The target was the DUF1653 domain-containing protein from Bacillota.

Target sequence: MARIRIIKKNDEFNSEYDIGDIFEITGTWYGGVHITGKSGIPVSLDKDEYMELDTEPEPDDEENKEPDEENAEPGGETAGEKTGERAPKRDIRAGDIVRHFKREWVSQETSEYLYKVLAFAQHTETGERLVIYQALYAPFKICARPYAMFMSLVDREKYPDVKQTYRFEKLEV

Starting minibinder sequence: NEKQLERIVYRNLEKMARSKNEKDMLFFYKILKEHYPKEIVTKQINEFKREKPKLYESSAKKYFEELLSQ

Modelled complex:
């Protein structure tokens, strides 16, 4: 899920949150986002109280950019039921349509959370392998993501009820 | 302390009253009902009605009245 850091307190006496704290977004309202406060009480933050930590168009995936490839760690392990990502060995190719696991929570009558894999690229400065893909829903954004992250398993600790095994799965015959 | 709770409740009442859709109104209503002492909520609704009567008469009025009705 997307996360935020508290940067200001408009409700200065509310002990449910403090400047510097990190929370997951639990919902939205017209003035900002909801979080679960420190004692479990919901708090509705105004937009000037926080900064979003995960601003990519994809669901929270940027795992923090360790250039290192901790990725390596997923090291081809098979199971992938844990947060540690597995490096899956699936045959997804340019031209394939894939679905992101969050599609389970939206209407199946739209193309939301469907993407077309456009290419595999190499980052010229770091050597990292990237997947280039395009959303099949407006505004049809073209995205790039590290191959290991693209091919990784759903984080079952964060999403225990998701039925899909991998974060992106191929849609087709 | 009580003053702190009163402030938090009042701010949630204002957010409820300014909501433009039922989802947001209902969310704030449920927080006020489930997480704060009824006597504090009642006190703050009466102050809100006195201080911001036009906002009290918003589409959220039914939720203000439900919170008062106990």
């Amino acid at each position: 899920m997307a996360r935020i850091r508290i940067i200001k307190k408009n409700d200065e006496f509310n002990s449910e949150y403090d400047i510097g704290d990190i929370f997951e977004i639990t919902g939205t309202w017209y003035g900002g986002v909801h979080i679960t406060g420190k004692s479990g009480i919901p708090v509705s933050l105004d937009k000037d109280e926080y900064m979003e930590l995960d601003t990519e168009p994809e669901p929270d995936d940027e795992e923090n950019k360790e250039p290192d490839e901790e990725n390596a760690e997923p090291g081809g392990e098979t199971a992938g039921e844990k947060t540690g990502e597995r490096a899956p060995k699936r045959d997804i190719r340019a031209g394939d349509i894939v679905r992101h696991f969050k599609r389970e929570w939206v209407s199946q009558e739209t193309s939301e959370y469907l993407y077309k894999v456009l290419a595999f690229a190499q980052h010229t400065e770091t050597g990292e392998r990237l997947v280039i893909y395009q959303a099949l829903y407006a505004p049809f954004k073209i995205c790039a993501r590290p191959y290991a992250m693209f091919m990784s398993l759903v984080d079952r600790e964060k999403y225990p009820d998701v039925k899909q095994t991998y974060r992106f799965e191929k849609l087709e015959v | 302390n009580e003053k702190q709770l009163e402030r938090i409740v009042y701010r949630n009442l204002e957010k409820m009253a300014r909501s433009k859709n039922e989802k947001d109104m209902l969310f704030f209503y449920k927080i006020l009902k489930e997480h704060y002492p009824k006597e504090i909520v009642t006190k703050q609704i009466n102050e809100f009605k006195r201080e911001k009567p036009k906002l009290y008469e918003s589409s959220a009025k039914k939720y203000f009245e439900e919170l008062l009705s106990q």

All structures and binding effects described here were computed predictions, not measurements.

The first variant changed binder lysine 15 to tyrosine and phenylalanine 28 to leucine. In the starting design, the initial reference, Lys15 on helix 1 lay against target Trp29 and hydrogen-bonded to Tyr30 and Ser44, while Phe28 on helix 2 touched target Trp29 and Ser44. Predicted binding was greatly reduced. The binder moved, putting both new residues against target Phe140 and the tyrosine also against Ala138, which suggested that at least one original residue anchored the pose.

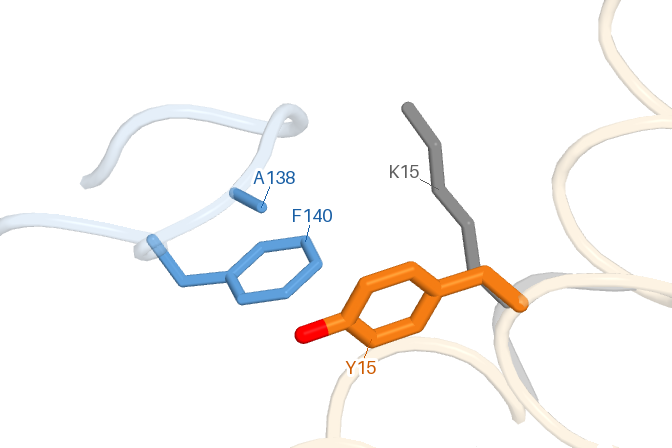
Lysine 15 to tyrosine, with the old binder overlaid on the variant's pose, the old side chain gray, the new one orange, and target Ala138 and Phe140 blue. Here and below, any dashes link polar atoms that lie close in one sampled model; a bond that most other predictions lack is treated as absent in the text.

Lysine 15 to isoleucine came next, with tyrosine 36 to leucine at a loop position that grazed target Ile41. Predicted binding was again sharply reduced, and no reliable pose emerged. Isoleucine cannot reproduce lysine's hydrogen bond to the target's Ser44 backbone, a plausible part of the cost.

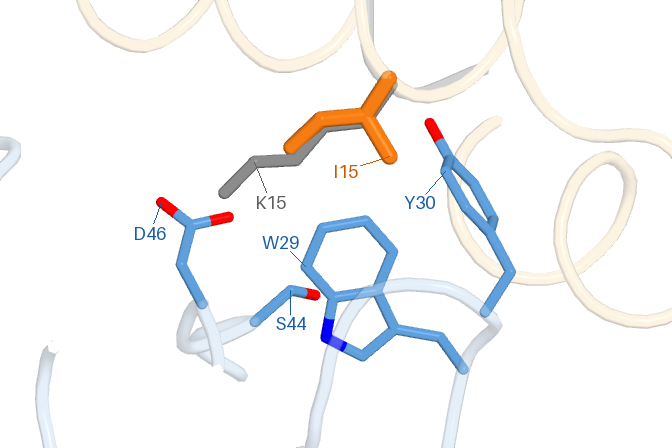
Lysine 15 to isoleucine, overlaid on the reference pose, with target Trp29, Tyr30, Ser44 and Asp46.

Another variant combined lysine 15 to glycine with arginine 18 to phenylalanine, one turn along helix 1, where the arginine rested on target Tyr30. This pair strongly reduced predicted binding. The binder's placement became uncertain, perhaps because glycine removed the lysine's side-chain contacts and also tends to loosen helices.

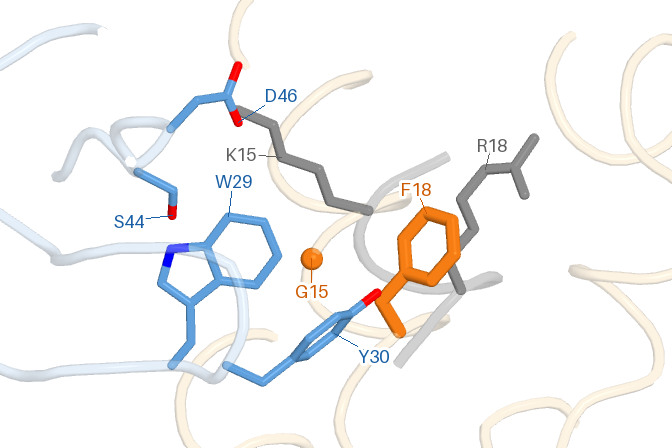
Lysine 15 to glycine and arginine 18 to phenylalanine, with target Trp29, Tyr30, Ser44 and Asp46.

Glutamine 4 to serine and phenylalanine 27 to tyrosine altered a helix 1 contact with target Phe13 and a helix 2 contact with target His34, respectively. Predicted binding was improved, and this variant became the reference. Ser4 only brushed Phe13, Tyr27 stayed against His34, and binder Arg11 lost its salt bridge to target Asp11. Tyrosine preserved the ring while adding a polar tip, but the contacts did not explain the gain.

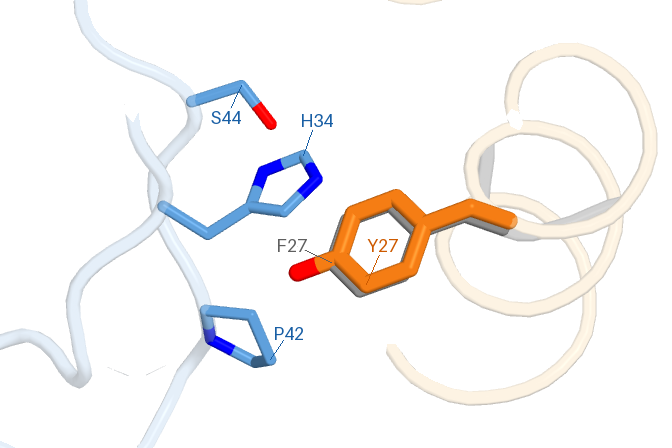
Phenylalanine 27 to tyrosine, with target His34, Pro42 and Ser44.

Isoleucine 8 to tyrosine was paired with aspartate 24 to methionine. Ile8 on helix 1 touched target Asn14, while Asp24 on helix 2 sat against target Trp29 and Tyr30 and hydrogen-bonded to the latter's backbone. The result was greatly reduced predicted binding, without a dependable pose. Methionine could not replace the carboxylate as a hydrogen-bond acceptor, and tyrosine may have crowded Asn14.

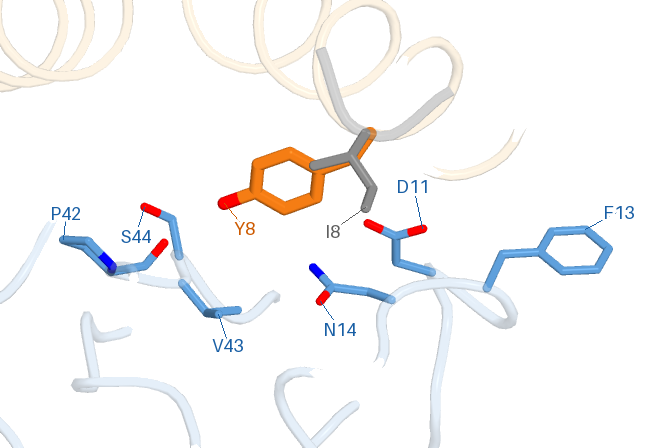
Isoleucine 8 to tyrosine, overlaid on the reference pose, with target Asp11, Phe13, Asn14, Pro42, Val43 and Ser44.

The next variant changed arginine 7 to lysine, arginine 11 to lysine and tyrosine 27 to glutamate. On helix 1, Arg7 touched target Phe13 and Arg11 engaged target Asn10 and Asp11, while Tyr27 met target His34. Predicted binding was severely reduced, and the complex could not be modelled with confidence. Lysine kept the positive charges, so the loss of arginine's broader hydrogen-bonding group or of the aromatic ring may have mattered.

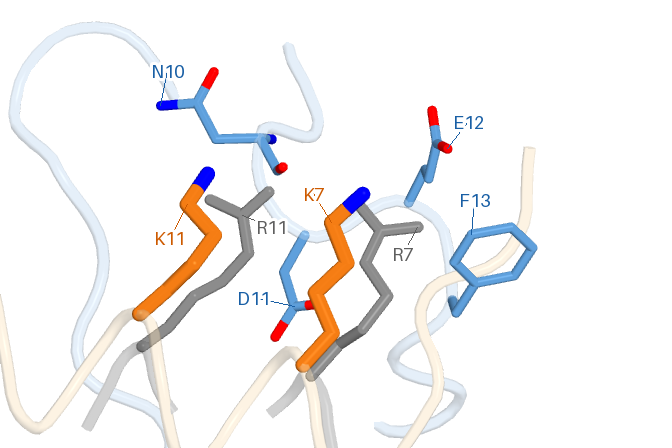
Arginine 11 to lysine and arginine 7 to lysine, overlaid on the reference pose, with target Asn10, Asp11, Glu12 and Phe13.

Aspartate 24 to tyrosine, at the contact with target Trp29 and Tyr30, was tried with tyrosine 36 to tryptophan, where the loop skimmed target Ile41 and Pro42. Together they greatly reduced predicted binding and left the pose unresolved. Both added bulk, and a ring probably fitted poorly where the short aspartate had reached the target backbone.

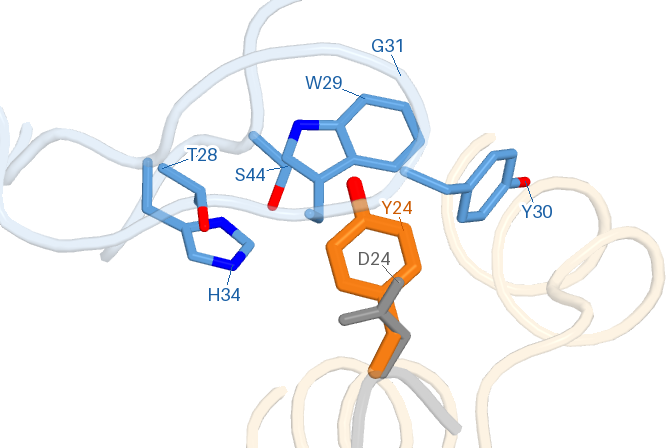
Aspartate 24 to tyrosine, overlaid on the reference pose, with target Thr28, Trp29, Tyr30, Gly31, His34 and Ser44.

Aspartate 24 to glutamate altered the same contact, accompanied by tyrosine 29 to phenylalanine at a helix 2 position with no consistent target partner. Predicted binding was much reduced. Glu24 kept the aspartate's contacts, binder Phe29 stayed off the interface, and binder Lys20 reached target Tyr30. However, binder Lys15 and Lys23 lost their hydrogen bonds to target Tyr30 and Thr28, respectively. The extra methylene may have displaced these neighbors, although the second edit could also have contributed.

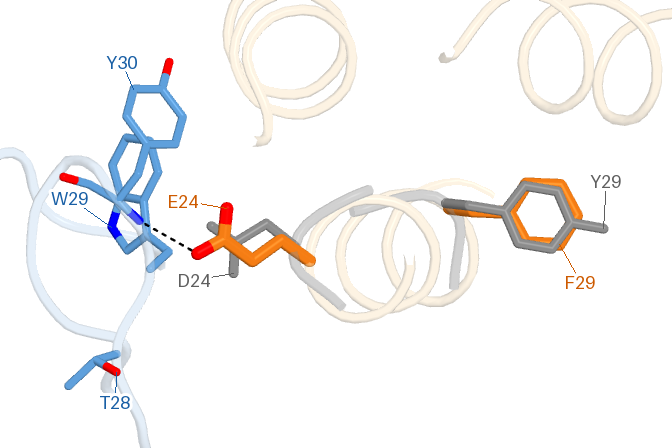
Aspartate 24 to glutamate and tyrosine 29 to phenylalanine, with target Thr28, Trp29 and Tyr30.

On helix 2, phenylalanine 28 to glutamine came with histidine 35 to tyrosine. Phe28 had contacted target Trp29 and Ser44, and His35 target Ile41 and Pro42. This variant showed reduced predicted binding. Tyr35 retained both partners, whereas Gln28 hydrogen-bonded to Ser44 but left Trp29, and binder Arg18 lost its packing against target Tyr30. The new polar bond probably did not repay the lost aromatic contact.

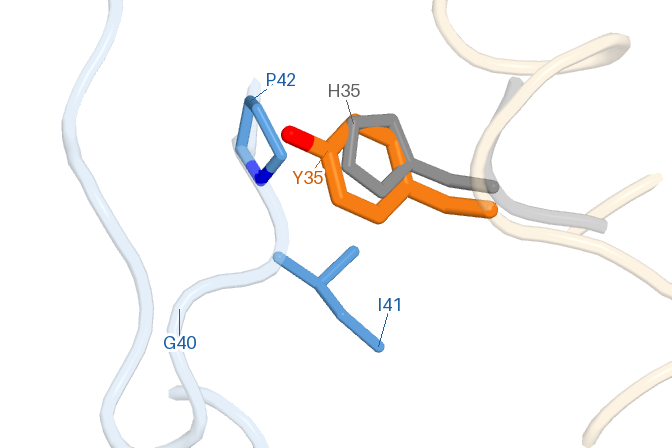
Histidine 35 to tyrosine, with target Gly40, Ile41 and Pro42.

Histidine 35 to tyrosine was then combined with isoleucine 31 to valine and tyrosine 36 to phenylalanine. Ile31 on helix 2 lay against target Pro42, while His35 and, lightly, Tyr36 touched target Ile41 and Pro42. Predicted binding was improved, and all three edits entered the reference. Val31 and Tyr35 met Pro42, Phe36 settled onto Ile41, and binder Phe28 gained contact with target His34. The trio seemed to fit this hydrophobic patch better, though no single edit could be credited.

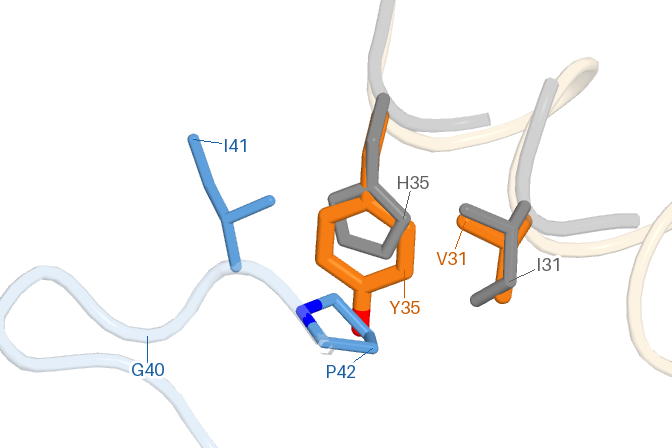
Histidine 35 to tyrosine and isoleucine 31 to valine, with target Gly40, Ile41 and Pro42.

Arginine 18 to serine and tyrosine 35 to leucine replaced, respectively, a residue grazing target Tyr30 and a ring resting on target Pro42. Predicted binding was sharply reduced, with no trustworthy placement. Proline packs well against aromatic faces, so leucine may have been a poor substitute, though the serine's role could not be separated.

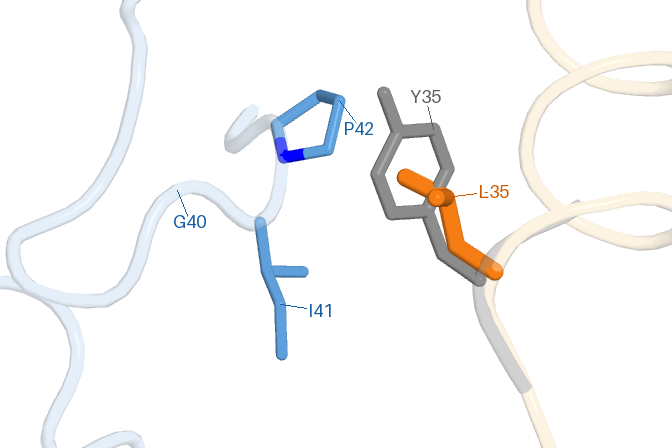
Tyrosine 35 to leucine, overlaid on the reference pose, with target Gly40, Ile41 and Pro42.

Leucine 5 to lysine, arginine 18 to lysine and tyrosine 27 to glutamate followed. Leu5 on helix 1 had no stable target contact, Arg18 brushed target Tyr30, and Tyr27 leaned on target His34. The combination reduced predicted binding. Neither lysine gained a partner, but Glu27 hydrogen-bonded to His34 and binder Ser4 to the target's Phe13 backbone. His34 lost the packing of both binder Tyr27 and Phe28, which may have outweighed those bonds.

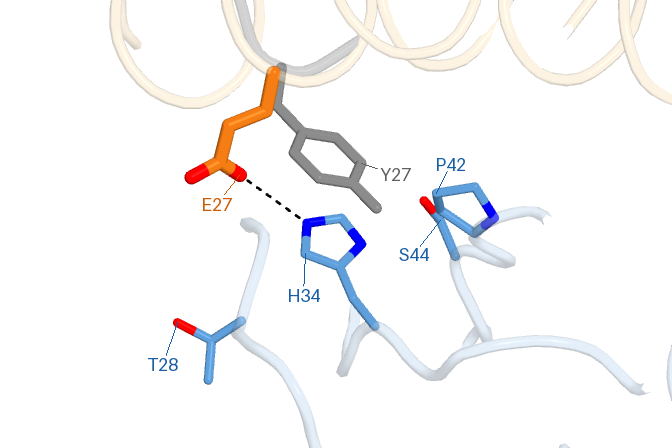
Tyrosine 27 to glutamate, with target Thr28, His34, Pro42 and Ser44.

Arginine 11 to glutamate, at the contact with target Asp11, was joined by tyrosine 27 to phenylalanine, beside target His34. Predicted binding was greatly reduced, and the pose was uncertain. Since phenylalanine had worked in the starting pose, the likelier cause was repulsion between the new glutamate and target Asp11.

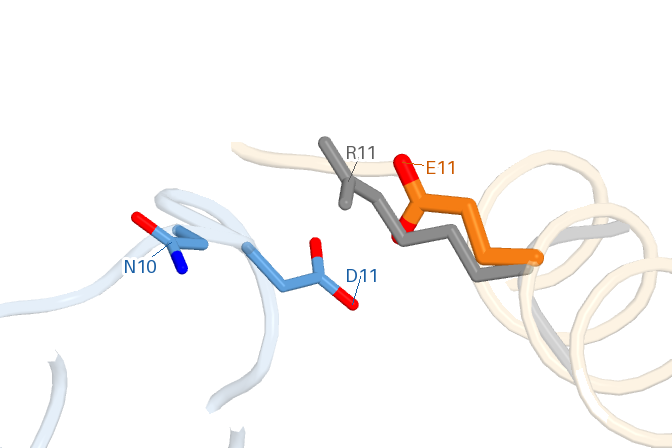
Arginine 11 to glutamate, overlaid on the reference pose, with target Asn10 and Asp11.

Another variant changed arginine 7 to serine and asparagine 46 to leucine. Arg7 lay against target Phe13, while Asn46 on helix 3 had no regular target partner. With predicted binding improved, this became the reference. Ser7 hydrogen-bonded to target Asp11, binder Lys3 took over the Phe13 contact, and binder Ser4 bonded to the target backbone at Phe13 and Ser15. The smaller residue may have let helix 1 sit closer to this loop. Leu46 stayed off the interface but could have stabilized its helix.

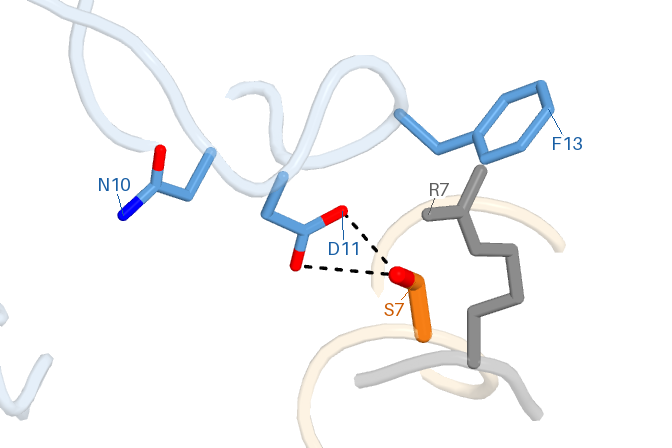
Arginine 7 to serine, with target Asn10, Asp11 and Phe13.

Serine 7 to asparagine, valine 31 to isoleucine and phenylalanine 64 to tyrosine came together. Ser7 had bonded to target Asp11, Val31 touched target Pro42, and Phe64 on helix 5 made no lasting target contact. Predicted binding was strongly reduced. Asn7 only grazed Asp11, Ile31 still met Pro42, and Tyr64 found no partner. Binder Arg18 gained a salt bridge to target Asp46 and binder Lys20 reached target Tyr30, but Tyr30 lost its hydrogen bond with binder Lys15 and its packing with Asp24. Binder Ser4 also lost a bond to target Ser15. Slightly larger side chains may have shifted the whole interface.

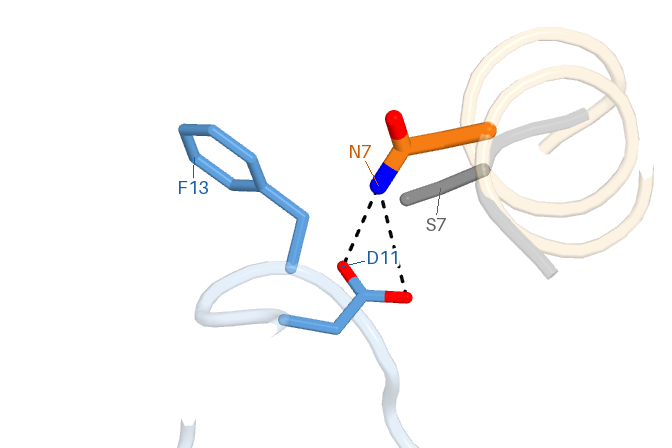
Serine 7 to asparagine, with target Asp11 and Phe13.

Tyrosine 27 to glutamate and tyrosine 35 to asparagine replaced the rings against target His34 and Pro42. The pair greatly reduced predicted binding, and no convincing complex formed in the model. Removing both rings probably stripped too much packing surface from helix 2.

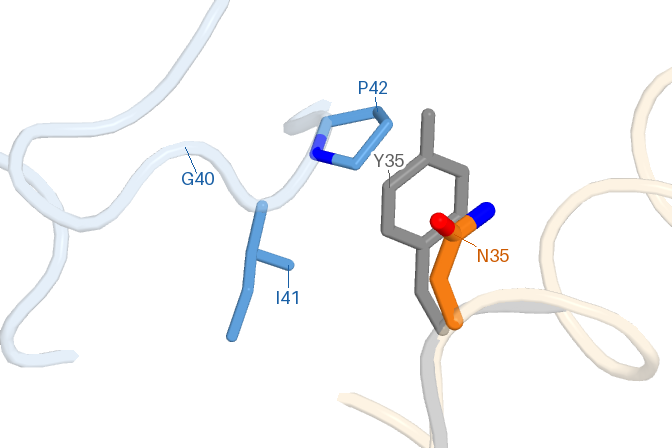
Tyrosine 35 to asparagine, overlaid on the reference pose, with target Gly40, Ile41 and Pro42.

The best design carried Ser4, Ser7, Tyr27, Val31, Tyr35, Phe36 and Leu46. Its predicted binding was greatly improved over the start, and its interface was modelled with confidence.

Final sequence: NEKSLESIVYRNLEKMARSKNEKDMLYFYKVLKEYFPKEIVTKQILEFKREKPKLYESSAKKYFEELLSQ

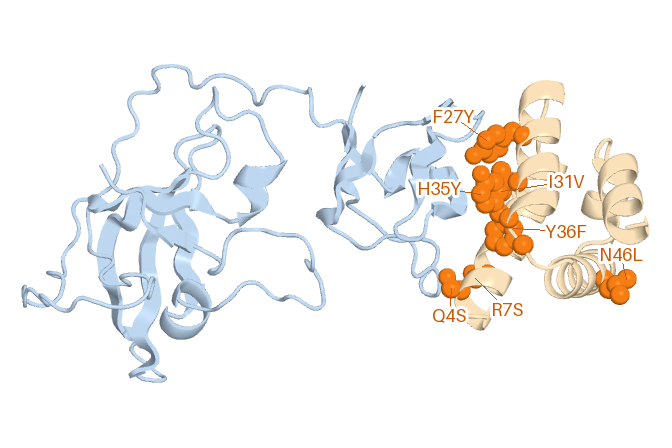
The final complex, with the target pale blue, the binder pale orange and side chains differing from the start as orange spheres.

Overall, the predictions favored polar contacts from helix 1 to the target's Asn10 to Ser15 loop: small serines at binder positions 4 and 7, and Arg11 opposite target Asp11, supported by packing from binder Lys3 and Ile8. Around target Trp29 and Tyr30, they favored keeping binder Lys15 and Asp24 with their hydrogen bonds to the target backbone. Against the target's strands, they preferred aromatic rings at binder positions 27 and 28 for target His34, compact Val31 and aromatic Tyr35 for target Pro42, and Phe36 for target Ile41.

The predictions disfavored variants that replaced binder Lys15 or Asp24, even with glutamate for aspartate, put an acid at position 11, or removed a ring at 27, 28 or 35. Because every variant combined edits, these preferences for individual positions remained inferences.